User: The target is a bacterial anthranilate synthase, possibly just one domain of it, and the binder is a nanobody.

Target sequence: MILLIDNYDSFAFNLYQSLAGMGAQVHVVRNDAHSVEALLEQAPTAIVLSPGPGRPKDAGVCLDLLAALPKGLPVLGVCLGHQSLVEHYGGDLEVDEGPVHGKASLVHHDGQGLFRGLPSPFPCGRYHSLRAVRATLPDCLELRAWTEAGDVMAVQHTGEAHFGLQFHPESILTPQGDQLLAQFLLLSGEPATAR

Starting binder: QVQLQESGGGLVQAGGSLRLSCAGSGRVSEMDIMAWFRQAPGKEREFVSSINRDGNRSVYRDSVKGRFTIARDNAANAVYLQMNSLKPEDTAVYYCAAKYYFAEDRYWGQGTQVTVSS

Modelled complex:
Amino acid sequence: MILLIDNYDSFAFNLYQSLAGMGAQVHVVRNDAHSVEALLEQAPTAIVLSPGPGRPKDAGVCLDLLAALPKGLPVLGVCLGHQSLVEHYGGDLEVDEGPVHGKASLVHHDGQGLFRGLPSPFPCGRYHSLRAVRATLPDCLELRAWTEAGDVMAVQHTGEAHFGLQFHPESILTPQGDQLLAQFLLLSGEPATAR
Amino acid sequence: QVQLQESGGGLVQAGGSLRLSCAGSGRVSEMDIMAWFRQAPGKEREFVSSINRDGNRSVYRDSVKGRFTIARDNAANAVYLQMNSLKPEDTAVYYCAAKYYFAEDRYWGQGTQVTVSS
Repeated sequence: MILLIDNYDSFAFNLYQSLAGMGAQVHVVRNDAHSVEALLEQAPTAIVLSPGPGRPKDAGVCLDLLAALPKGLPVLGVCLGHQSLVEHYGGDLEVDEGPVHGKASLVHHDGQGLFRGLPSPFPCGRYHSLRAVRATLPDCLELRAWTEAGDVMAVQHTGEAHFGLQFHPESILTPQGDQLLAQFLLLSGEPATAR
Repeated sequence: QVQLQESGGGLVQAGGSLRLSCAGSGRVSEMDIMAWFRQAPGKEREFVSSINRDGNRSVYRDSVKGRFTIARDNAANAVYLQMNSLKPEDTAVYYCAAKYYFAEDRYWGQGTQVTVSS
């Protein structure tokens, strides 16, 4: 079962629909509905941290859950979830001086991890006012995707199957988004059928 | 309806091993989570370990991690707890439990006594 932590995001249902539409069993819980212990006792095969408002400190159990993860448990962080993952591993966040409001950006990548077999660049939907600071990314987070301006768009941990996407793979503005999600599902041991 | 019955408890010396079994009746293989809990005299019941339906993910209380192994056999409608390197503090009644994901209620067994002597 995929555990989807809903950070009170108006589009978390779209992320649920994409994953469930690929055949995954997904349980959606709000970031303040259960303790970390209760969540982990469900023995999920992977965790997804949704988009949401605010900073990682405002995202309920997300940081505490990341601190308590068992070894080998796949995690995908989307937007706020990505920012939570970056902060958990010791990276910094900053406010965008020019926030992105529902725009597609061309995202370049290195063809590794979740980006295997995807064109580079490709369009990605963005809906954020916070971003990871590229210069202070910790050594344990590899940069996987970026904009032409050099903004961090995706990271992957060097040792754990922990992935962060600053852009929204569930957005209509991200045509290859289901391929990224299908790659993540393969790591979880859940059924996955790309559309 | 699910009914659970534990077995394999007993008296063992510290450093020894026991294997607990939980036999299920009804559709135990359809339960999302199978778990072991324990209750020592004068204490509240505490979580020990859980395992998902497919048997590919397990969770352990920190104090038993590396010493205890949970396993699930859906064809046999059974759950097991292999307990190695037993300590006197592991002395408790051990309960098998089953539930659906995020269900408030669990199905409980009657318990089996484990006593670890020093």

What is the site like?

Expert: It centres on a target helix spanning Glu37 to Gln42, with strand residues Leu3, His27 and Val29 and loop residues including Met1, His34, Ser35 and Ala43. Numbering is sequential along each chain, rather than by an antibody scheme. Every structure and outcome here is a computed prediction, not a measurement.

User: The first trial makes V28A, D54L, R57I and F102L in the binder. Is that predicted to improve on the start?

Expert: No, it is a large step backward, with no reliable pose. Val28 in CDR1 and Asp54 in CDR2 make no steady contact, but CDR2's Arg57 grips the target around Thr45, and CDR3's Phe102 covers target Leu3, His27, Val29, His34, Leu39 and Gln42. Changing both contact residues may cost too much, though no replacement is isolated.

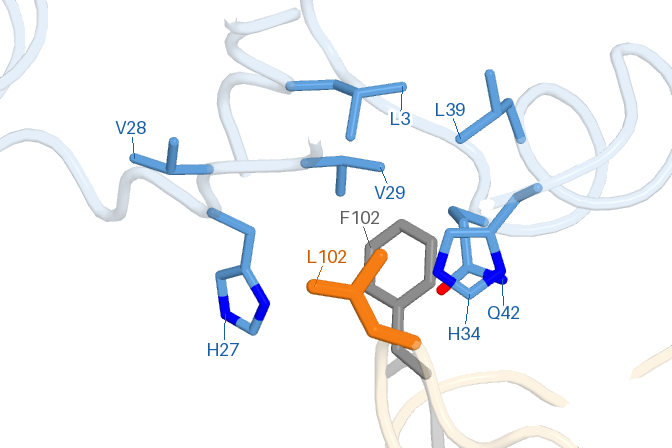
F102L beside target Leu3, His27, Val29 and Leu39, with the old side chain gray, the new one orange and the target's residues blue. Here and below, any dashes link polar atoms that lie close in one sampled model; the text counts only contacts that most of the models share.

User: Estimate whether I33E with Y101I improves, impairs or maintains binding.

Expert: It likely impairs it severely, leaving no dependable pose. CDR1's Ile33 rests on target Gln42, and CDR3's Tyr101 on target Met1, His27 and Gln42. A glutamate near the target's Glu41 could be repelled, but the replacements cannot be judged separately.

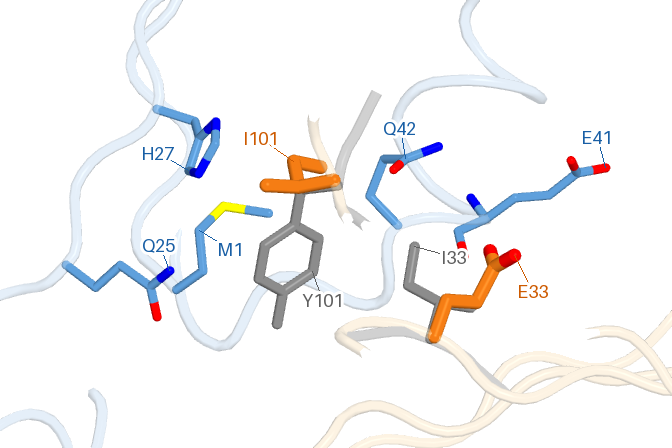
Y101I and I33E, laid onto the earlier pose, with target Met1, His27, Glu41 and Gln42.

User: What does Y100R do to predicted affinity?

Expert: It leaves it about the same. Neither tyrosine nor arginine at this CDR3 position keeps a steady contact, so the added charge apparently finds no partner. The starting design remains the running best.

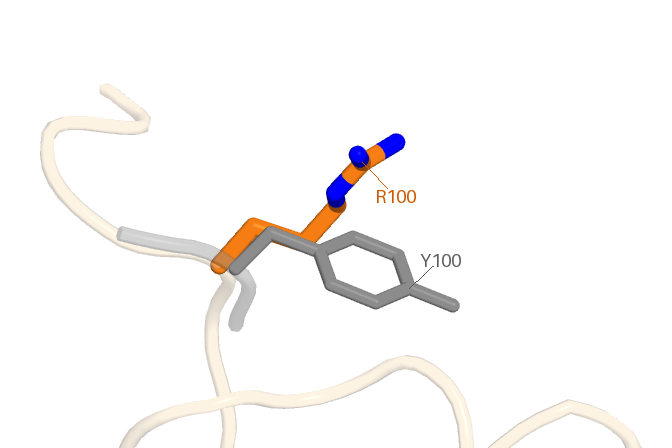
Y100R, with no target residue near enough to draw.

User: Is R57M with Y101M predicted to beat the running best?

Expert: No, it does far worse, with no trustworthy pose. The binder's Arg57 lies against target Ala43, Thr45 and Leu73 and hydrogen-bonds to the Gly72 backbone, which a methionine side chain cannot do. Binder position 101 also loses its ring, so either change could matter.

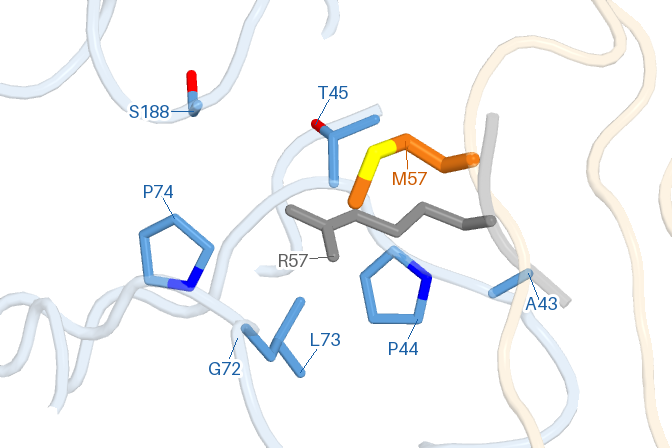
R57M near target Ala43, Thr45, Gly72 and Leu73.

User: Does I33V improve, impair or maintain binding?

Expert: It likely improves it greatly, and this variant becomes the running best. Valine packs against target Gln42 just as isoleucine does. Being a carbon smaller, it may let the binder sit more comfortably against the helix, though its own contacts do not explain so large a gain.

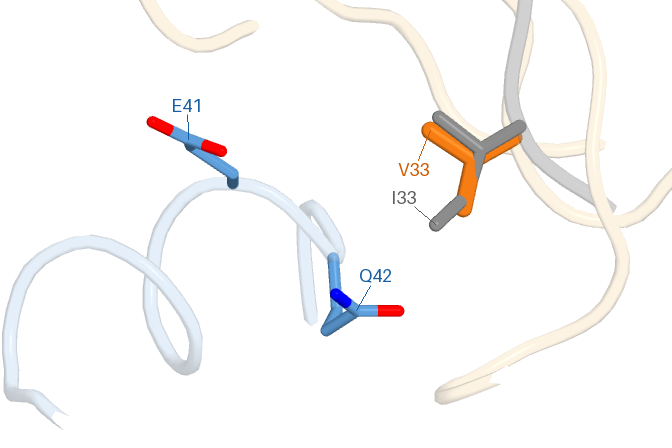
I33V beside target Glu41 and Gln42.

User: What does F102L alone do to affinity?

Expert: It is predicted to reduce it. Leucine keeps the backbone hydrogen bond to target Gln42 but no longer reaches target Leu3 or Leu39. In this pose, the smaller side chain seems to fill the hydrophobic patch less fully.

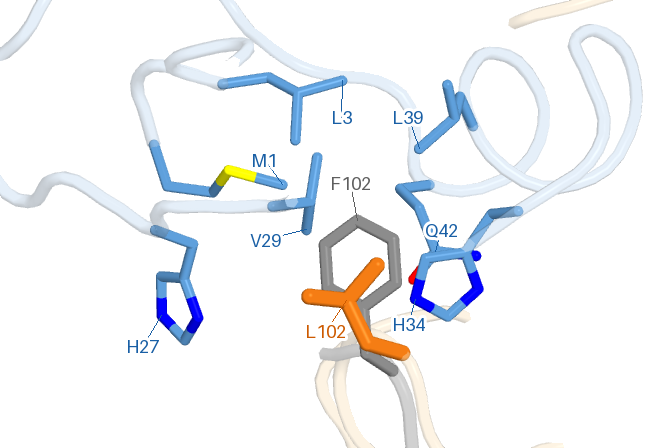
F102L among target Leu3, His27, Val29, His34, Leu39 and Gln42.

User: Is S50N a predicted improvement?

Expert: No, it is a large setback. CDR2's Ser50 hydrogen-bonds to the backbone of target Glu41, and asparagine keeps that bond while adding another to the Leu40 backbone. However, binder Asn52 loses its bond to target Ala43, and binder Arg57 stops packing on target Ala43 and Leu73. The bulkier residue may unseat its neighbours.

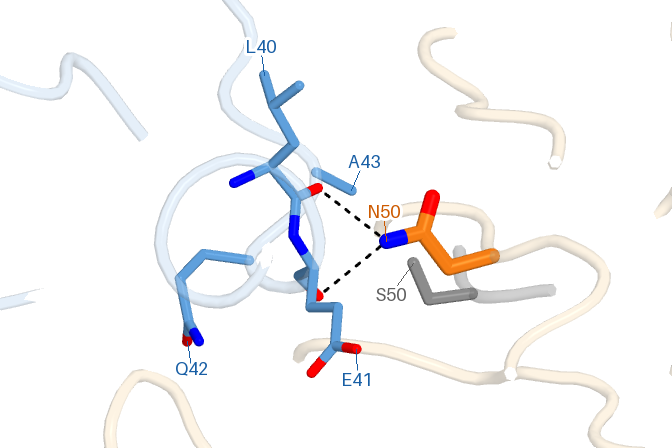
S50N beside target Leu40, Glu41, Gln42 and Ala43.

User: Estimate the effect of V59G with Y101I on binding.

Expert: The pair likely improves it, and both are carried forward. Ile101 keeps tyrosine's contacts with target Met1, His27 and Gln42. In CDR2, Val59 packs against target Leu40 and Ala43, whereas glycine only grazes Leu40. Binder Val33 and framework Phe37 now meet target Glu41, and framework Phe47 reaches target Glu37, though binder Asn52 and Arg57 let go of target Ala43. Less bulk may let the framework settle closer, but neither replacement earns the credit alone.

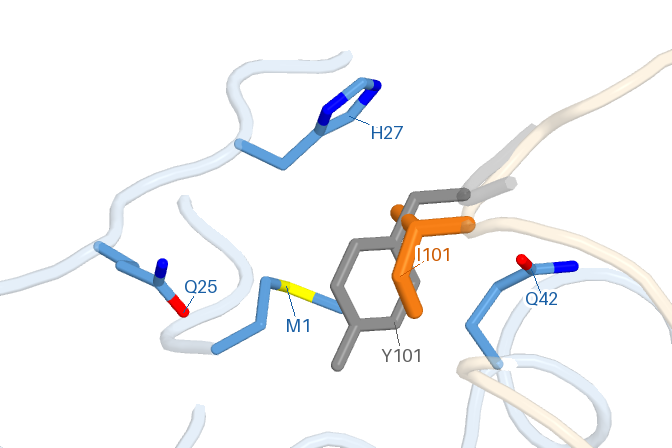
Y101I with target Met1, Gln25, His27 and Gln42.

User: What does D54I do to affinity?

Expert: The prediction is a steep drop. Neither residue holds a steady target contact, and binder Asn52 even regains target Ala43, so the contacts do not explain it. Aspartate often stabilizes turns, and an exposed, branched isoleucine might disturb CDR2.

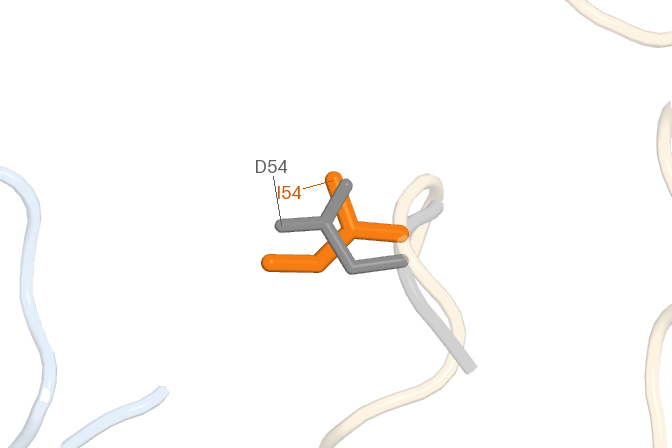
D54I, with no target residue within drawing range.

User: Is F102L predicted to improve the present running best?

Expert: No, it is a step backward. Leucine touches target Val29, His34, Ala38, Leu39 and Gln42 but gives up Leu3 and His27. Binder Phe37 and Phe47 also lose contacts with the helix. Incomplete filling of the patch is again a plausible cause.

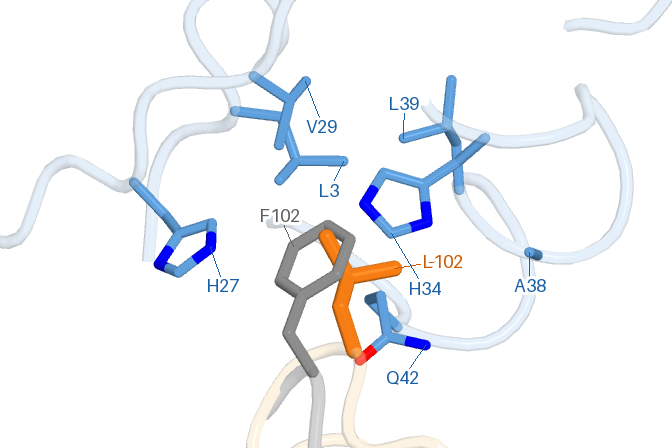
F102L with target Leu3, His27, Val29, His34, Ala38 and Leu39.

User: Do R57I, S58A, I101Y and F102L together improve, impair or maintain binding?

Expert: They likely impair it badly. The pose shifts, and binder Ile57 merely brushes target Ala43, abandoning arginine's hold around Thr45. CDR2's Ala58 packs against target Glu41 and Ala43, and binder Tyr101 keeps isoleucine's partners, but Leu102 retains only target His34 and Gln42. The lost hydrophobic packing may outweigh the gains.

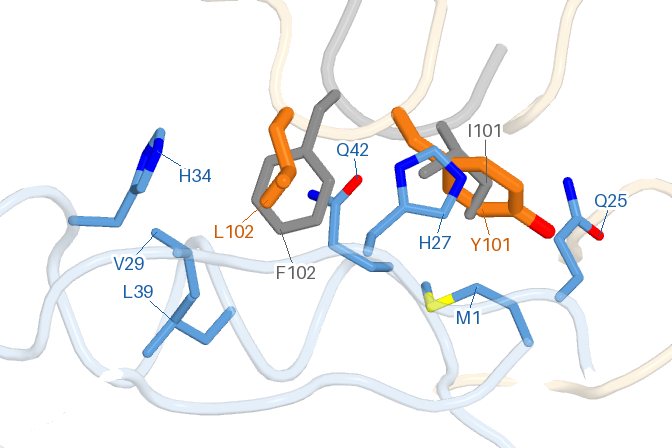
F102L and I101Y with target Met1, His27, His34 and Gln42.

User: What do R57H and F102P do to affinity?

Expert: They are predicted to reduce it sharply, and no credible pose emerges. Histidine lacks arginine's reach toward target Gly72. Proline removes the ring covering the patch, constrains CDR3 and has no backbone NH to donate, which could threaten the bond to target Gln42. Either might be responsible.

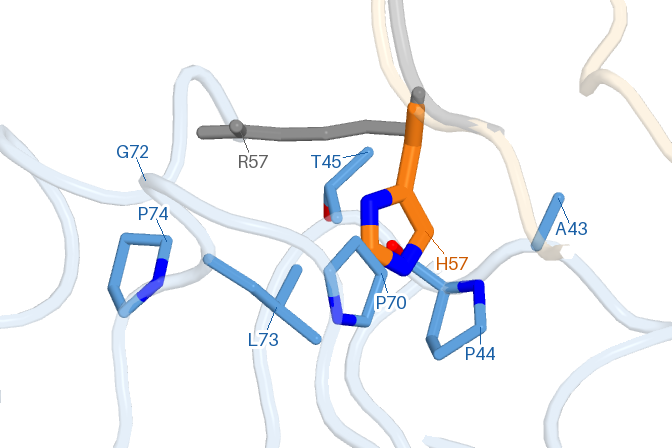
R57H, laid onto the earlier pose, near target Pro44, Thr45, Gly72 and Leu73.

User: Is the combination of S29E, K99Y, Y100Q and I101F predicted to beat the running best?

Expert: No, it falls behind. CDR1's position 29 stays off the target, binder Gln100 only skims target Gln42, and binder Phe101 adds target Gln25 to its partners. CDR3's Lys99, however, forms a salt bridge with target Glu41, which tyrosine trades for a hydrogen bond to that residue's backbone. Binder Ser50 loses its bond there too. A weaker hold on Glu41 is a reasonable suspect.

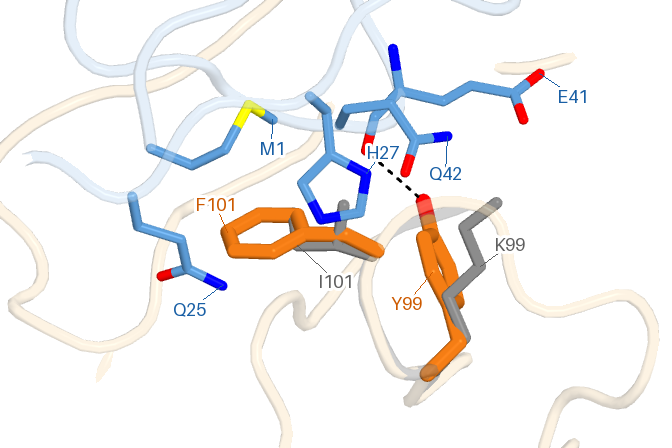
I101F and K99Y with target Met1, Gln25, His27, Glu41 and Gln42.

User: Estimate what R57I, I101Y, F102L and R106Y do to binding.

Expert: They likely impair it. CDR3's Arg106 also forms a salt bridge with target Glu41, and tyrosine offers only a neutral hydrogen bond. The pose shifts: binder Ile57 makes little contact, Tyr101 leaves target Gln42, and Leu102 misses target Leu3, His34 and Leu39. The cost may be shared among these losses.

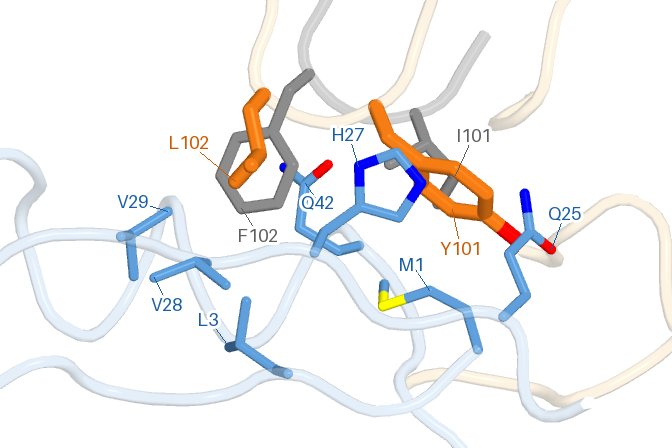
F102L and I101Y with target Met1, Leu3, His27, Val29 and Gln42.

User: What do M34R, R57I, I101F and F102L do to affinity?

Expert: They are predicted to raise it, and all are carried forward. Binder Ile57 again hardly touches, and CDR1's position 34 has no steady contact before or after. Phe101 keeps target Met1, His27 and Gln42. In a shifted pose, Leu102 gives up target His27 and Val29 but holds both Leu3 and Leu39 and adds a backbone hydrogen bond to His34. Binder Asp32 and Asn52 gain hydrogen bonds to target Gln42. This seating seems to suit leucine, though no single replacement can be credited.

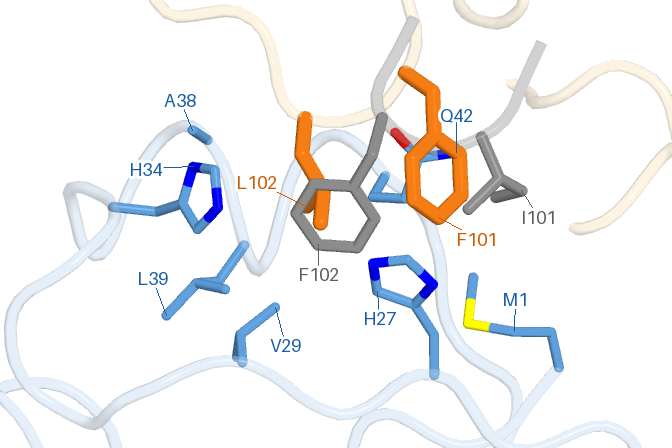
F102L and I101F with target Met1, His27, His34, Leu39 and Gln42.

User: Is the variant with N56I, L102V, A103D and E104S a predicted improvement?

Expert: No, it is far worse and has no convincing pose. CDR2's Asn56 and CDR3's Ala103 touch the target only lightly, but CDR3's Glu104 hydrogen-bonds to both the side chain and backbone of target Ser35. Serine may be too short for that, and valine too short to reach target Leu3, though neither is tested alone.

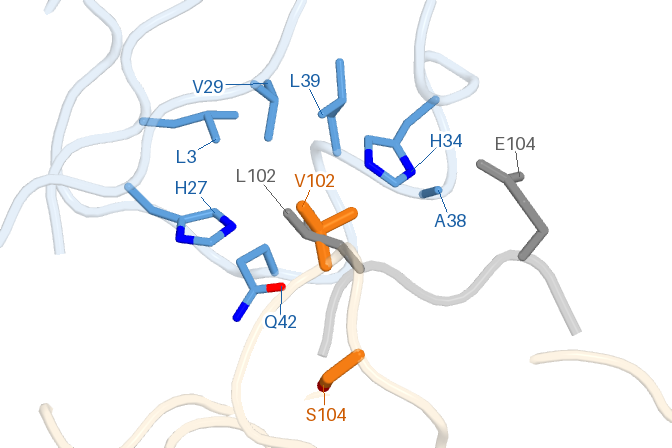
L102V and E104S with target Leu3, His34, Leu39 and Gln42.

User: Which design comes out best overall?

Expert: The one carrying I33V, M34R, R57I, V59G, Y101F and F102L relative to the start. It is predicted to bind far better than the starting design, with a confidently modelled interface.

Final binder: QVQLQESGGGLVQAGGSLRLSCAGSGRVSEMDVRAWFRQAPGKEREFVSSINRDGNISGYRDSVKGRFTIARDNAANAVYLQMNSLKPEDTAVYYCAAKYFLAEDRYWGQGTQVTVSS

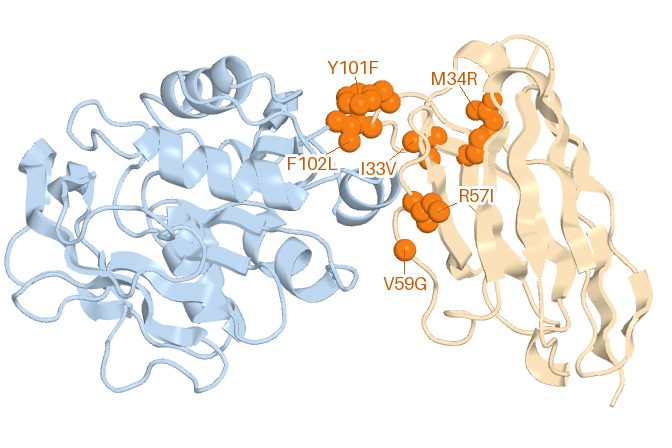
The whole final complex, with the target pale blue, the binder pale orange and the side chains that differ from the start as orange spheres.

User: What does this target want from a binder?

Expert: The predictions favor a close hold on the end of its helix. Target Glu41 is met by positive charge from binder Lys99 and Arg106, packing from Phe47 and a hydrogen bond from the small Ser50. Target Gln42 takes packing from the compact binder Val33 and hydrogen bonds from Asp32, Asn52 and the backbone at 102. Binder Glu104 supplies a polar partner for target Ser35.

Binder position 101 suits a sizeable hydrophobic side chain over target Met1 and His27. Position 102 suits one that reaches target Leu3 and Leu39, which phenylalanine does in the earlier poses and leucine only in the final combination. Binder Arg57 appears dispensable in that setting too.

The predictions disfavor asparagine at binder position 50, isoleucine at 54 and F102L on its own. Less certainly, since they come in combinations, they also argue against glutamate at 33, proline or valine at 102, and removing the positive charges that face target Glu41.